Designing a minibinder against a bacterial MaoC-like domain-containing protein

An exposed strand edge offers backbone hydrogen bonds, but water already satisfies them, so a binder must pair with it accurately and complement the surrounding side chains as well. This bacterial MaoC-like domain-containing protein presented such an edge beside a helical surface of mixed polar and nonpolar character. All structures and binding effects described here came from prediction rather than measurement.

Target sequence: MAEQKELYFEEIEPGDSAPSRQYGPLTIVDTVRWAGLQENWQHLHFDRDHVQRHNGLRTFIASGAYRQALLMRMLTDWIGPRGMLRKISLRHAYPTYEGDTMFFSARVVEKSADKADSWVACELEGKNQEGRQILTGRCTLALPRK

Starting minibinder, 85 residues: DGIKVKFHLDKNGDLTFDQEFDDKSDPKIVAELYIAAEIMVDAILSIFIDPKKALKRIKENVKELKKKGAEVTVIFENEKFKDKL

Co-folded model of the target and the binder:
Amino acid sequence: MAEQKELYFEEIEPGDSAPSRQYGPLTIVDTVRWAGLQENWQHLHFDRDHVQRHNGLRTFIASGAYRQALLMRMLTDWIGPRGMLRKISLRHAYPTYEGDTMFFSARVVEKSADKADSWVACELEGKNQEGRQILTGRCTLALPRK
Amino acid sequence: DGIKVKFHLDKNGDLTFDQEFDDKSDPKIVAELYIAAEIMVDAILSIFIDPKKALKRIKENVKELKKKGAEVTVIFENEKFKDKL
Repeated sequence: MAEQKELYFEEIEPGDSAPSRQYGPLTIVDTVRWAGLQENWQHLHFDRDHVQRHNGLRTFIASGAYRQALLMRMLTDWIGPRGMLRKISLRHAYPTYEGDTMFFSARVVEKSADKADSWVACELEGKNQEGRQILTGRCTLALPRK
Repeated sequence: DGIKVKFHLDKNGDLTFDQEFDDKSDPKIVAELYIAAEIMVDAILSIFIDPKKALKRIKENVKELKKKGAEVTVIFENEKFKDKL
């Protein structure tokens, strides 16, 4: 409901946050669906036996593209159809393994002073269920005025 | 024309993705570039798993990003996989 509402520049201040998002636990269904959509059939993303024998991982991991797409959807759902993700910087810091849950947040840290250019900057964070950072970054969101 | 995409793989194996557009960018092109950049993220992150296939995908995706009008930068701090673009 609120995620489809327009977010206007006048309604947001530093310290405000997007509605948080939780995705998981990660399953083979999630990774296979994404692999089909992106034509990305690397065994790293769905084949436990392969990754244990050949990649030194305890199980398969989410694609970076999948995690990034989920984070960007949180941002676009929050700002609404007239908002724009103008700039994004994301650091991919740690894998999301099968069974992990991802928790995404975005917190406003800066708001433009120039009335001709209505943007906010947010700090972005993804953590897993153990509190470990999996994604970190910043973005700039252009917002409409009332 | 004001569209910049950067990928930086550091010494620790962490990938930083940066993408920037100006206000005059066509929203359809912006959406296409985010999708192409996601594919590049996966290609780069796979460098440690299958480097030959990863490098081929990276080169192909650089061409696609440039074709869509982006200025593309790819930096590898790992000496094994240095890249010039």

In the starting model, the binder's second strand ran along target residues R86 to H92, pairing through the backbones of L15, F17, Q19 and F21. Its first helix laid Y34, E38, V41 and D42 across the neighboring surface. A script chose the substitutions, all in the binder, and each variant was built on and compared with the best design so far.

The first variant, D10->N/F17->P, brought a large decline in predicted affinity and was discarded. D10 had only grazed target R91, whereas F17 had rested against target Q68 and I88 and formed a backbone hydrogen bond with L90. The variant could not be placed reliably on the target. Proline lacks an amide hydrogen and distorts strands, making it the likelier cause, though it was not tested alone.

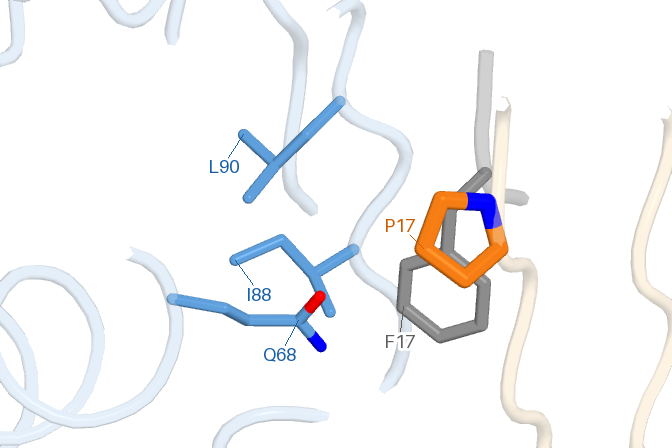
F17->P near target Q68, I88 and L90, with the old side chain gray, the new one orange and target residues blue. In every panel, a dashed line is a polar contact in that particular model; the discussion ignores those that don't recur across predictions.

D18->T was predicted to enhance affinity and became the best design so far. Like aspartate, threonine touched and hydrogen-bonded to target S89, while a few contacts elsewhere disappeared, so the contacts did not explain the gain. One plausible reason is that beta-branched threonine suits a strand much better than aspartate does.

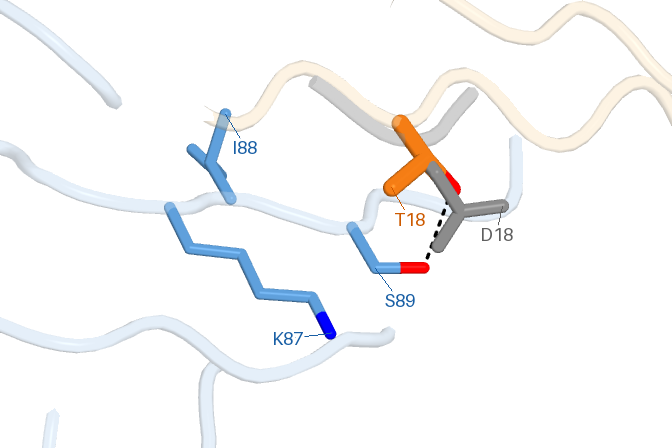
D18->T beside target K87, I88 and S89.

In terms of predicted binding, Q19->I/D23->P was an improvement, and both substitutions were carried forward. Position 19 kept its backbone hydrogen bond with target I88. In the following loop, P23 settled against target R86, which D23 had by then only brushed. Isoleucine favors strands and proline stiffens loops, so either might have helped hold the binding shape.

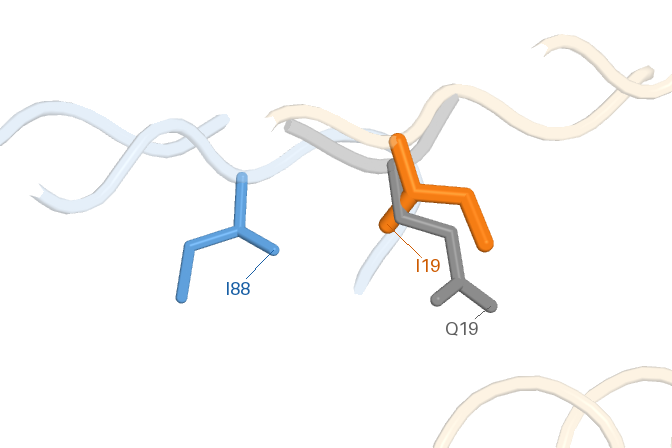
Q19->I beside target I88.

E38->L/I39->P/A54->N improved modelled affinity, and all three substitutions were retained. On the first helix, E38 had contacted target A65, A69 and M72; L38 lay against target W34, A65 and Q68. Replacing a carboxylate with leucine plausibly reduced the cost of burying this largely nonpolar patch. P39, like I39, scarcely reached target Q38, and N54 on the second helix made a marginal new contact with target Q42. Their separate contributions were unresolved.

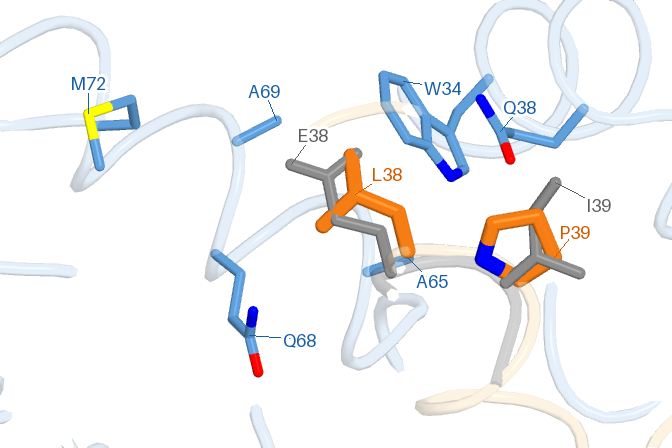
E38->L/I39->P with target W34, Q38, A65, Q68, A69 and M72.

With F17->R/P27->F, predicted affinity fell sharply, and the variant was dropped. R17 preserved the backbone bond to target L90 but lost phenylalanine's contact with Q68. At the start of the first helix, F27 lost proline's faint contact with target M84. Strand pairing alone was apparently insufficient, although either the lost aromatic ring or the altered helix start could have been responsible.

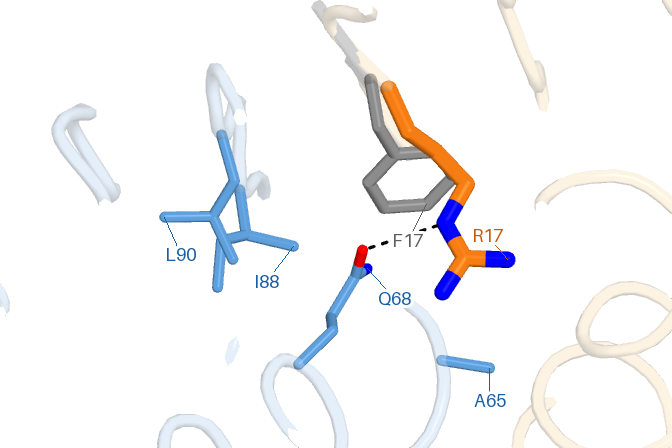
F17->R with target A65, Q68, I88 and L90.

I19->L/L38->V/S46->R was computed to reduce affinity greatly and was set aside. L19 kept the backbone bond to target I88. V38, however, touched target Q38 in place of the W34, A65 and Q68 that leucine had covered, suggesting that valine was too short for the patch. R46 also gave up serine's hydrogen bond to target Q42 for a contact with L44, which offered a second explanation.

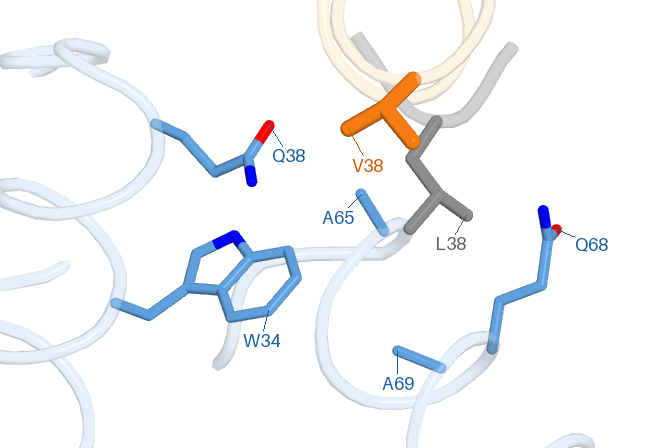
L38->V with target W34, Q38, A65, Q68 and A69.

For predicted binding, L15->R/D42->L was a large step backward, and neither substitution was kept. Binder D42 had hydrogen-bonded to target N40 and S63 and to the backbone of G64 and A65. Leucine cannot accept hydrogen bonds and merely touched N40, probably leaving polar groups without partners. R15 maintained its backbone pairing with target H92 but lost leucine's packing against that residue.

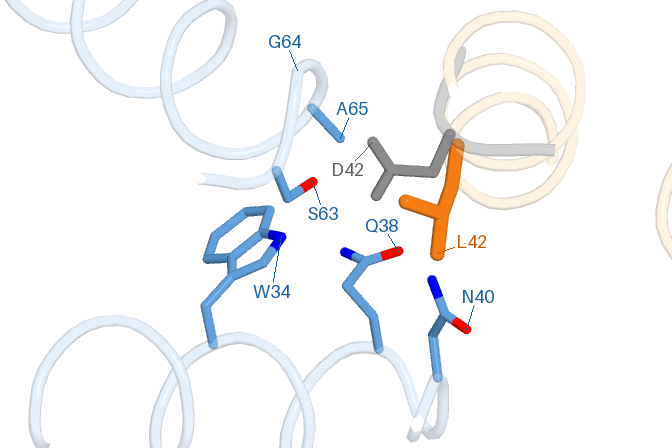
D42->L with target N40, S63, G64 and A65.

I19->M left predicted affinity about where it was, so isoleucine stayed. Methionine made the same backbone bond to target I88. Elsewhere, binder F17 gained contact with I88, while T18 and V30 lost packing against target S89 and M84. A flexible, unbranched nonpolar side chain thus seemed acceptable here.

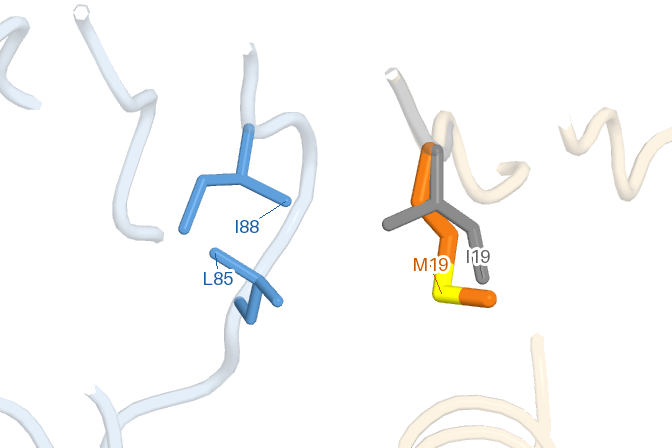
I19->M beside target L85 and I88.

I19->Y produced a decline in computed affinity and was not adopted. The backbone bond to target I88 survived, and binder E20 even gained a salt bridge to target K87. On the helix, however, V30 lost target M84, while Y34 lost a hydrogen bond to target Q68 and L38 its packing there. Since methionine had been tolerated, the bulkier, rigid ring may have disturbed how the helix sat beside the strand.

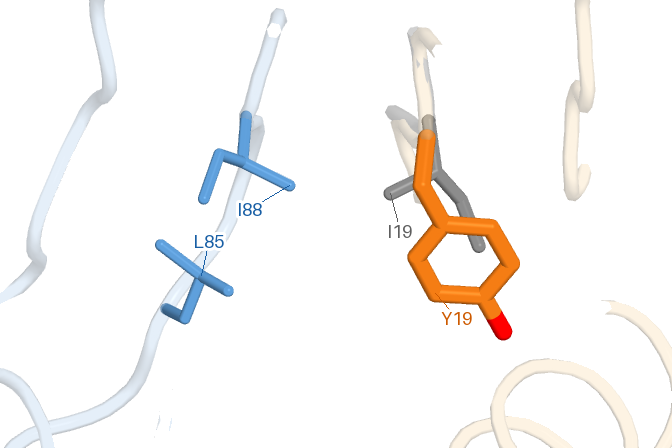
I19->Y beside target L85 and I88.

I19->L/E20->R was essentially neutral in the prediction and was not carried forward. L19 still paired with target I88, and R20 lay against target K87 as glutamate had. Tolerance of this charge reversal suggested that position 20 depended little on attraction to the lysine. It also made I19->L a less likely cause of the earlier loss with L38->V and S46->R.

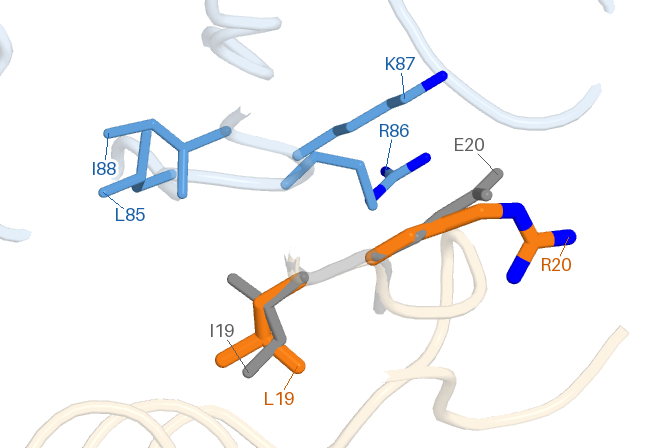
I19->L/E20->R along target L85, R86, K87 and I88.

In terms of modelled binding, E20->D/L45->F was a step backward, and it was rejected. D20 added a salt bridge to target K87, and F45 touched target H92 as leucine had, but binder L15 lost its packing there. Aspartate's poor strand preference or crowding by the larger ring might have outweighed the new ion pair.

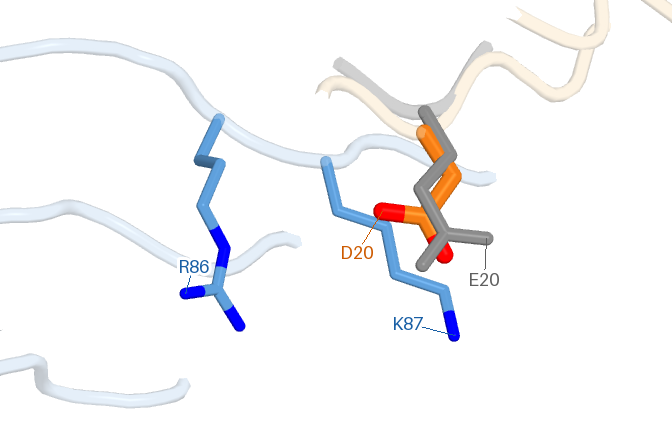
E20->D beside target R86 and K87.

E20->Q/L45->K/I49->M left expected affinity much as it was, and the best design so far stood. Q20 kept the contact with target K87. On the first helix, K45 still touched target H92 but brought a positive charge near target R67, while M49 extended isoleucine's contact with target L44 to include N55. These effects may have been small or may have cancelled.

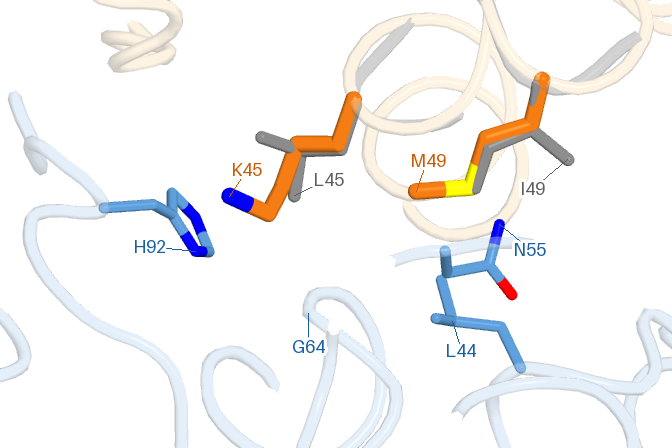
I49->M/L45->K with target L44, N55, G64 and H92.

L15->K/F21->L/L45->I caused a steep decline in predicted affinity and was abandoned. K15 and L21 preserved their backbone bonds, but K15 no longer packed against target H92, and L21 kept target R86 while losing L85. I45 still touched H92. Both ends of the paired strand had therefore lost side-chain contact, a plausible cause that could not be assigned to one substitution.

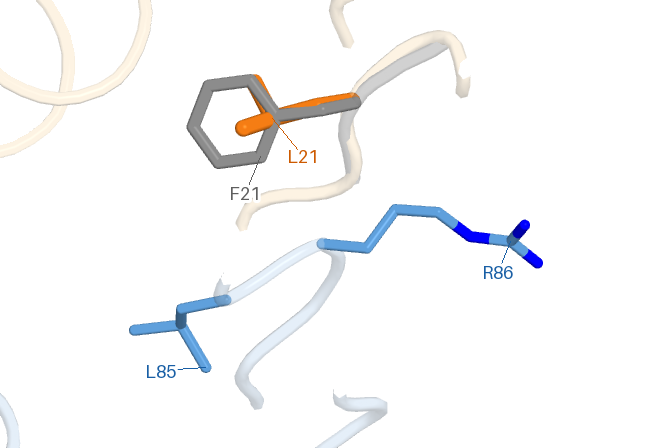
F21->L beside target L85 and R86.

T18->P/Y34->R was predicted to be strongly affinity-reducing and went no further. P18 lost threonine's hydrogen bond to target S89 and placed a proline within the pairing strand. Binder Y34 had hydrogen-bonded to target Q68 and nestled among Q68, M72, L85 and I88. R34 kept M72 and L85 and bonded to the L85 backbone, but brought charge into largely nonpolar surroundings. Either change could have been costly.

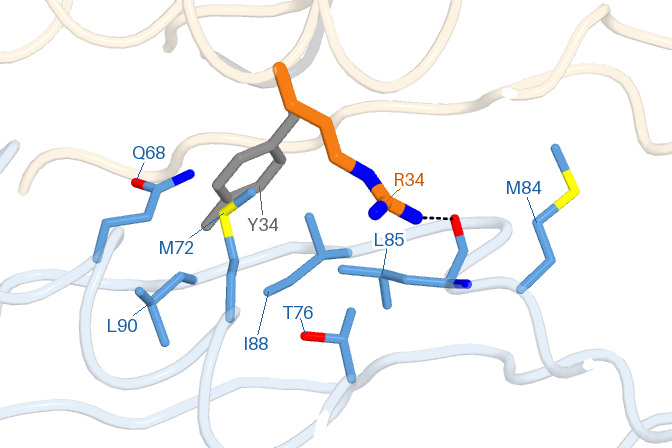
Y34->R with target Q68, M72, L85 and I88.

For computed binding, D22->N/D42->G was a setback, so both aspartates remained. N22 lost only a slight loop contact with target M84. G42 lost the whole hydrogen-bond network with target N40, S63, G64 and A65, and glycine also tends to destabilize helices. Together with the leucine variant, this pointed toward the value of the carboxylate, although neither variant changed position 42 alone.

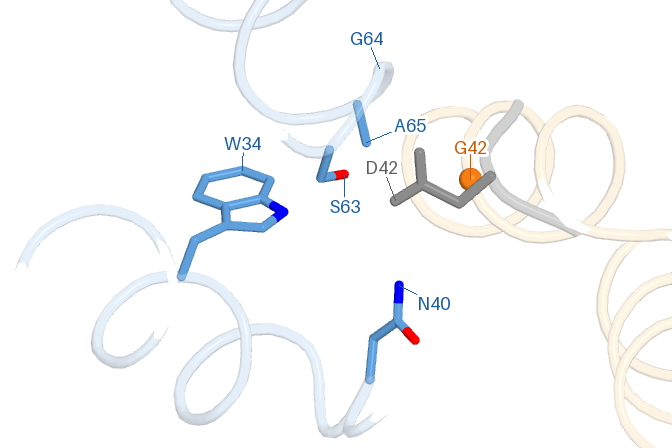
D42->G with target N40, S63, G64 and A65.

D14->E/Y34->I left predicted affinity roughly unchanged and was not taken up. E14 preserved the salt bridge to target R91 and touched A93. I34 retained only target M72 from tyrosine's extensive contacts, while binder P27 gained packing against target M84. Unless these gains compensated, tyrosine mattered less than its contacts implied, and a smaller nonpolar residue could serve.

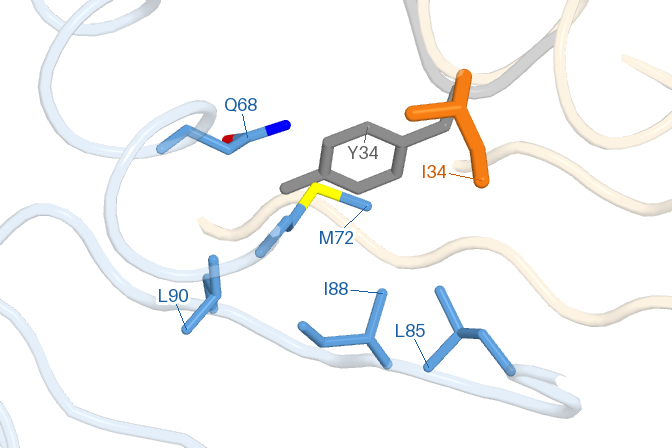
Y34->I with target Q68, M72, L85 and I88.

E20->D/N54->D gave a decline in modelled affinity and was discarded. D20 again formed a salt bridge with target K87, and D54 turned a marginal contact with target Q42 into a hydrogen bond. These additions did not explain the loss. Both variants carrying D20 had fared worse, consistent with aspartate suiting this strand poorly, though each contained another substitution.

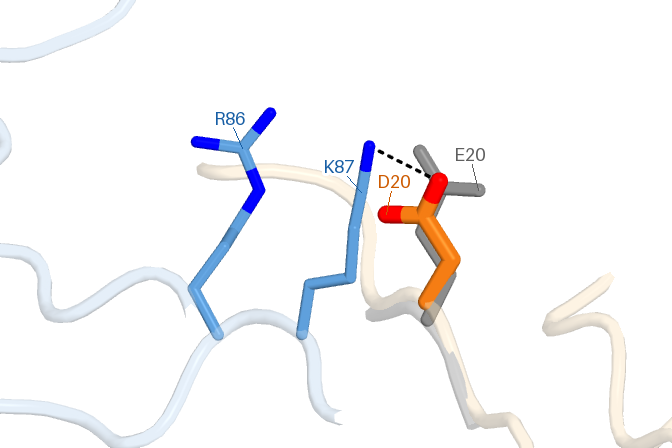
E20->D next to target R86 and K87.

D22->P/R57->K was predicted to enhance affinity and became the best design so far. Neither position made substantial contact: P22 grazed target R86 instead of M84, and K57 on the second helix lost arginine's slight contacts with target N40 and Q42. Nearby, binder F21 gained a hydrogen bond to R86 and P23 regained its packing there. Consecutive prolines may have steadied the loop, but that effect was not isolated.

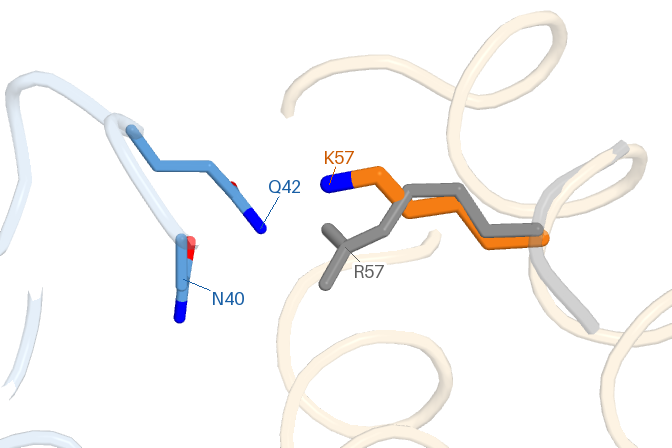
R57->K near target N40 and Q42.

The best design overall carried D18->T/Q19->I/D22->P/D23->P/E38->L/I39->P/A54->N/R57->K. Its predicted binding was far better than that of the starting design, and its interface was modelled with confidence.

Final sequence: DGIKVKFHLDKNGDLTFTIEFPPKSDPKIVAELYIAALPMVDAILSIFIDPKKNLKKIKENVKELKKKGAEVTVIFENEKFKDKL

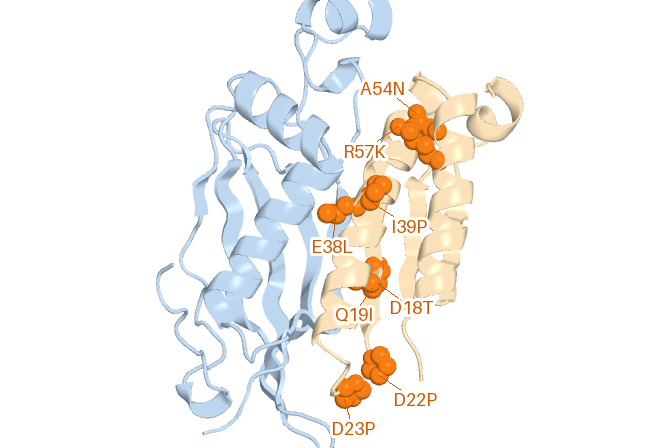
The final complex, with the target pale blue, the binder pale orange and side chains that differ from the start shown as orange spheres.

The predictions favored a binder strand paired with target H92, L90, I88 and R86 through positions 15, 17, 19 and 21. The best design kept leucine at 15, phenylalanine at 17 and 21, and an acidic residue at 14 facing target R91. Threonine was preferred to aspartate at 18, and position 19 accepted isoleucine, methionine or apparently leucine, but did worse with tyrosine. Prolines accompanied gains in the loop at 22 and 23, but large losses within the strand at 17 and 18.

On the helix, the predictions favored an uncharged, largely nonpolar side chain at 34 against target M72, leucine at 38 over target W34 and A65, and aspartate at 42 to hydrogen-bond with target N40, S63, G64 and A65. They argued against positive charge at 15, 17 or 34, a shorter side chain at 38, removal of the carboxylate at 42, and aspartate at 20 despite its salt bridge. Because most substitutions came in groups, these preferences remained inferences, with the firmest support at positions 18 and 19.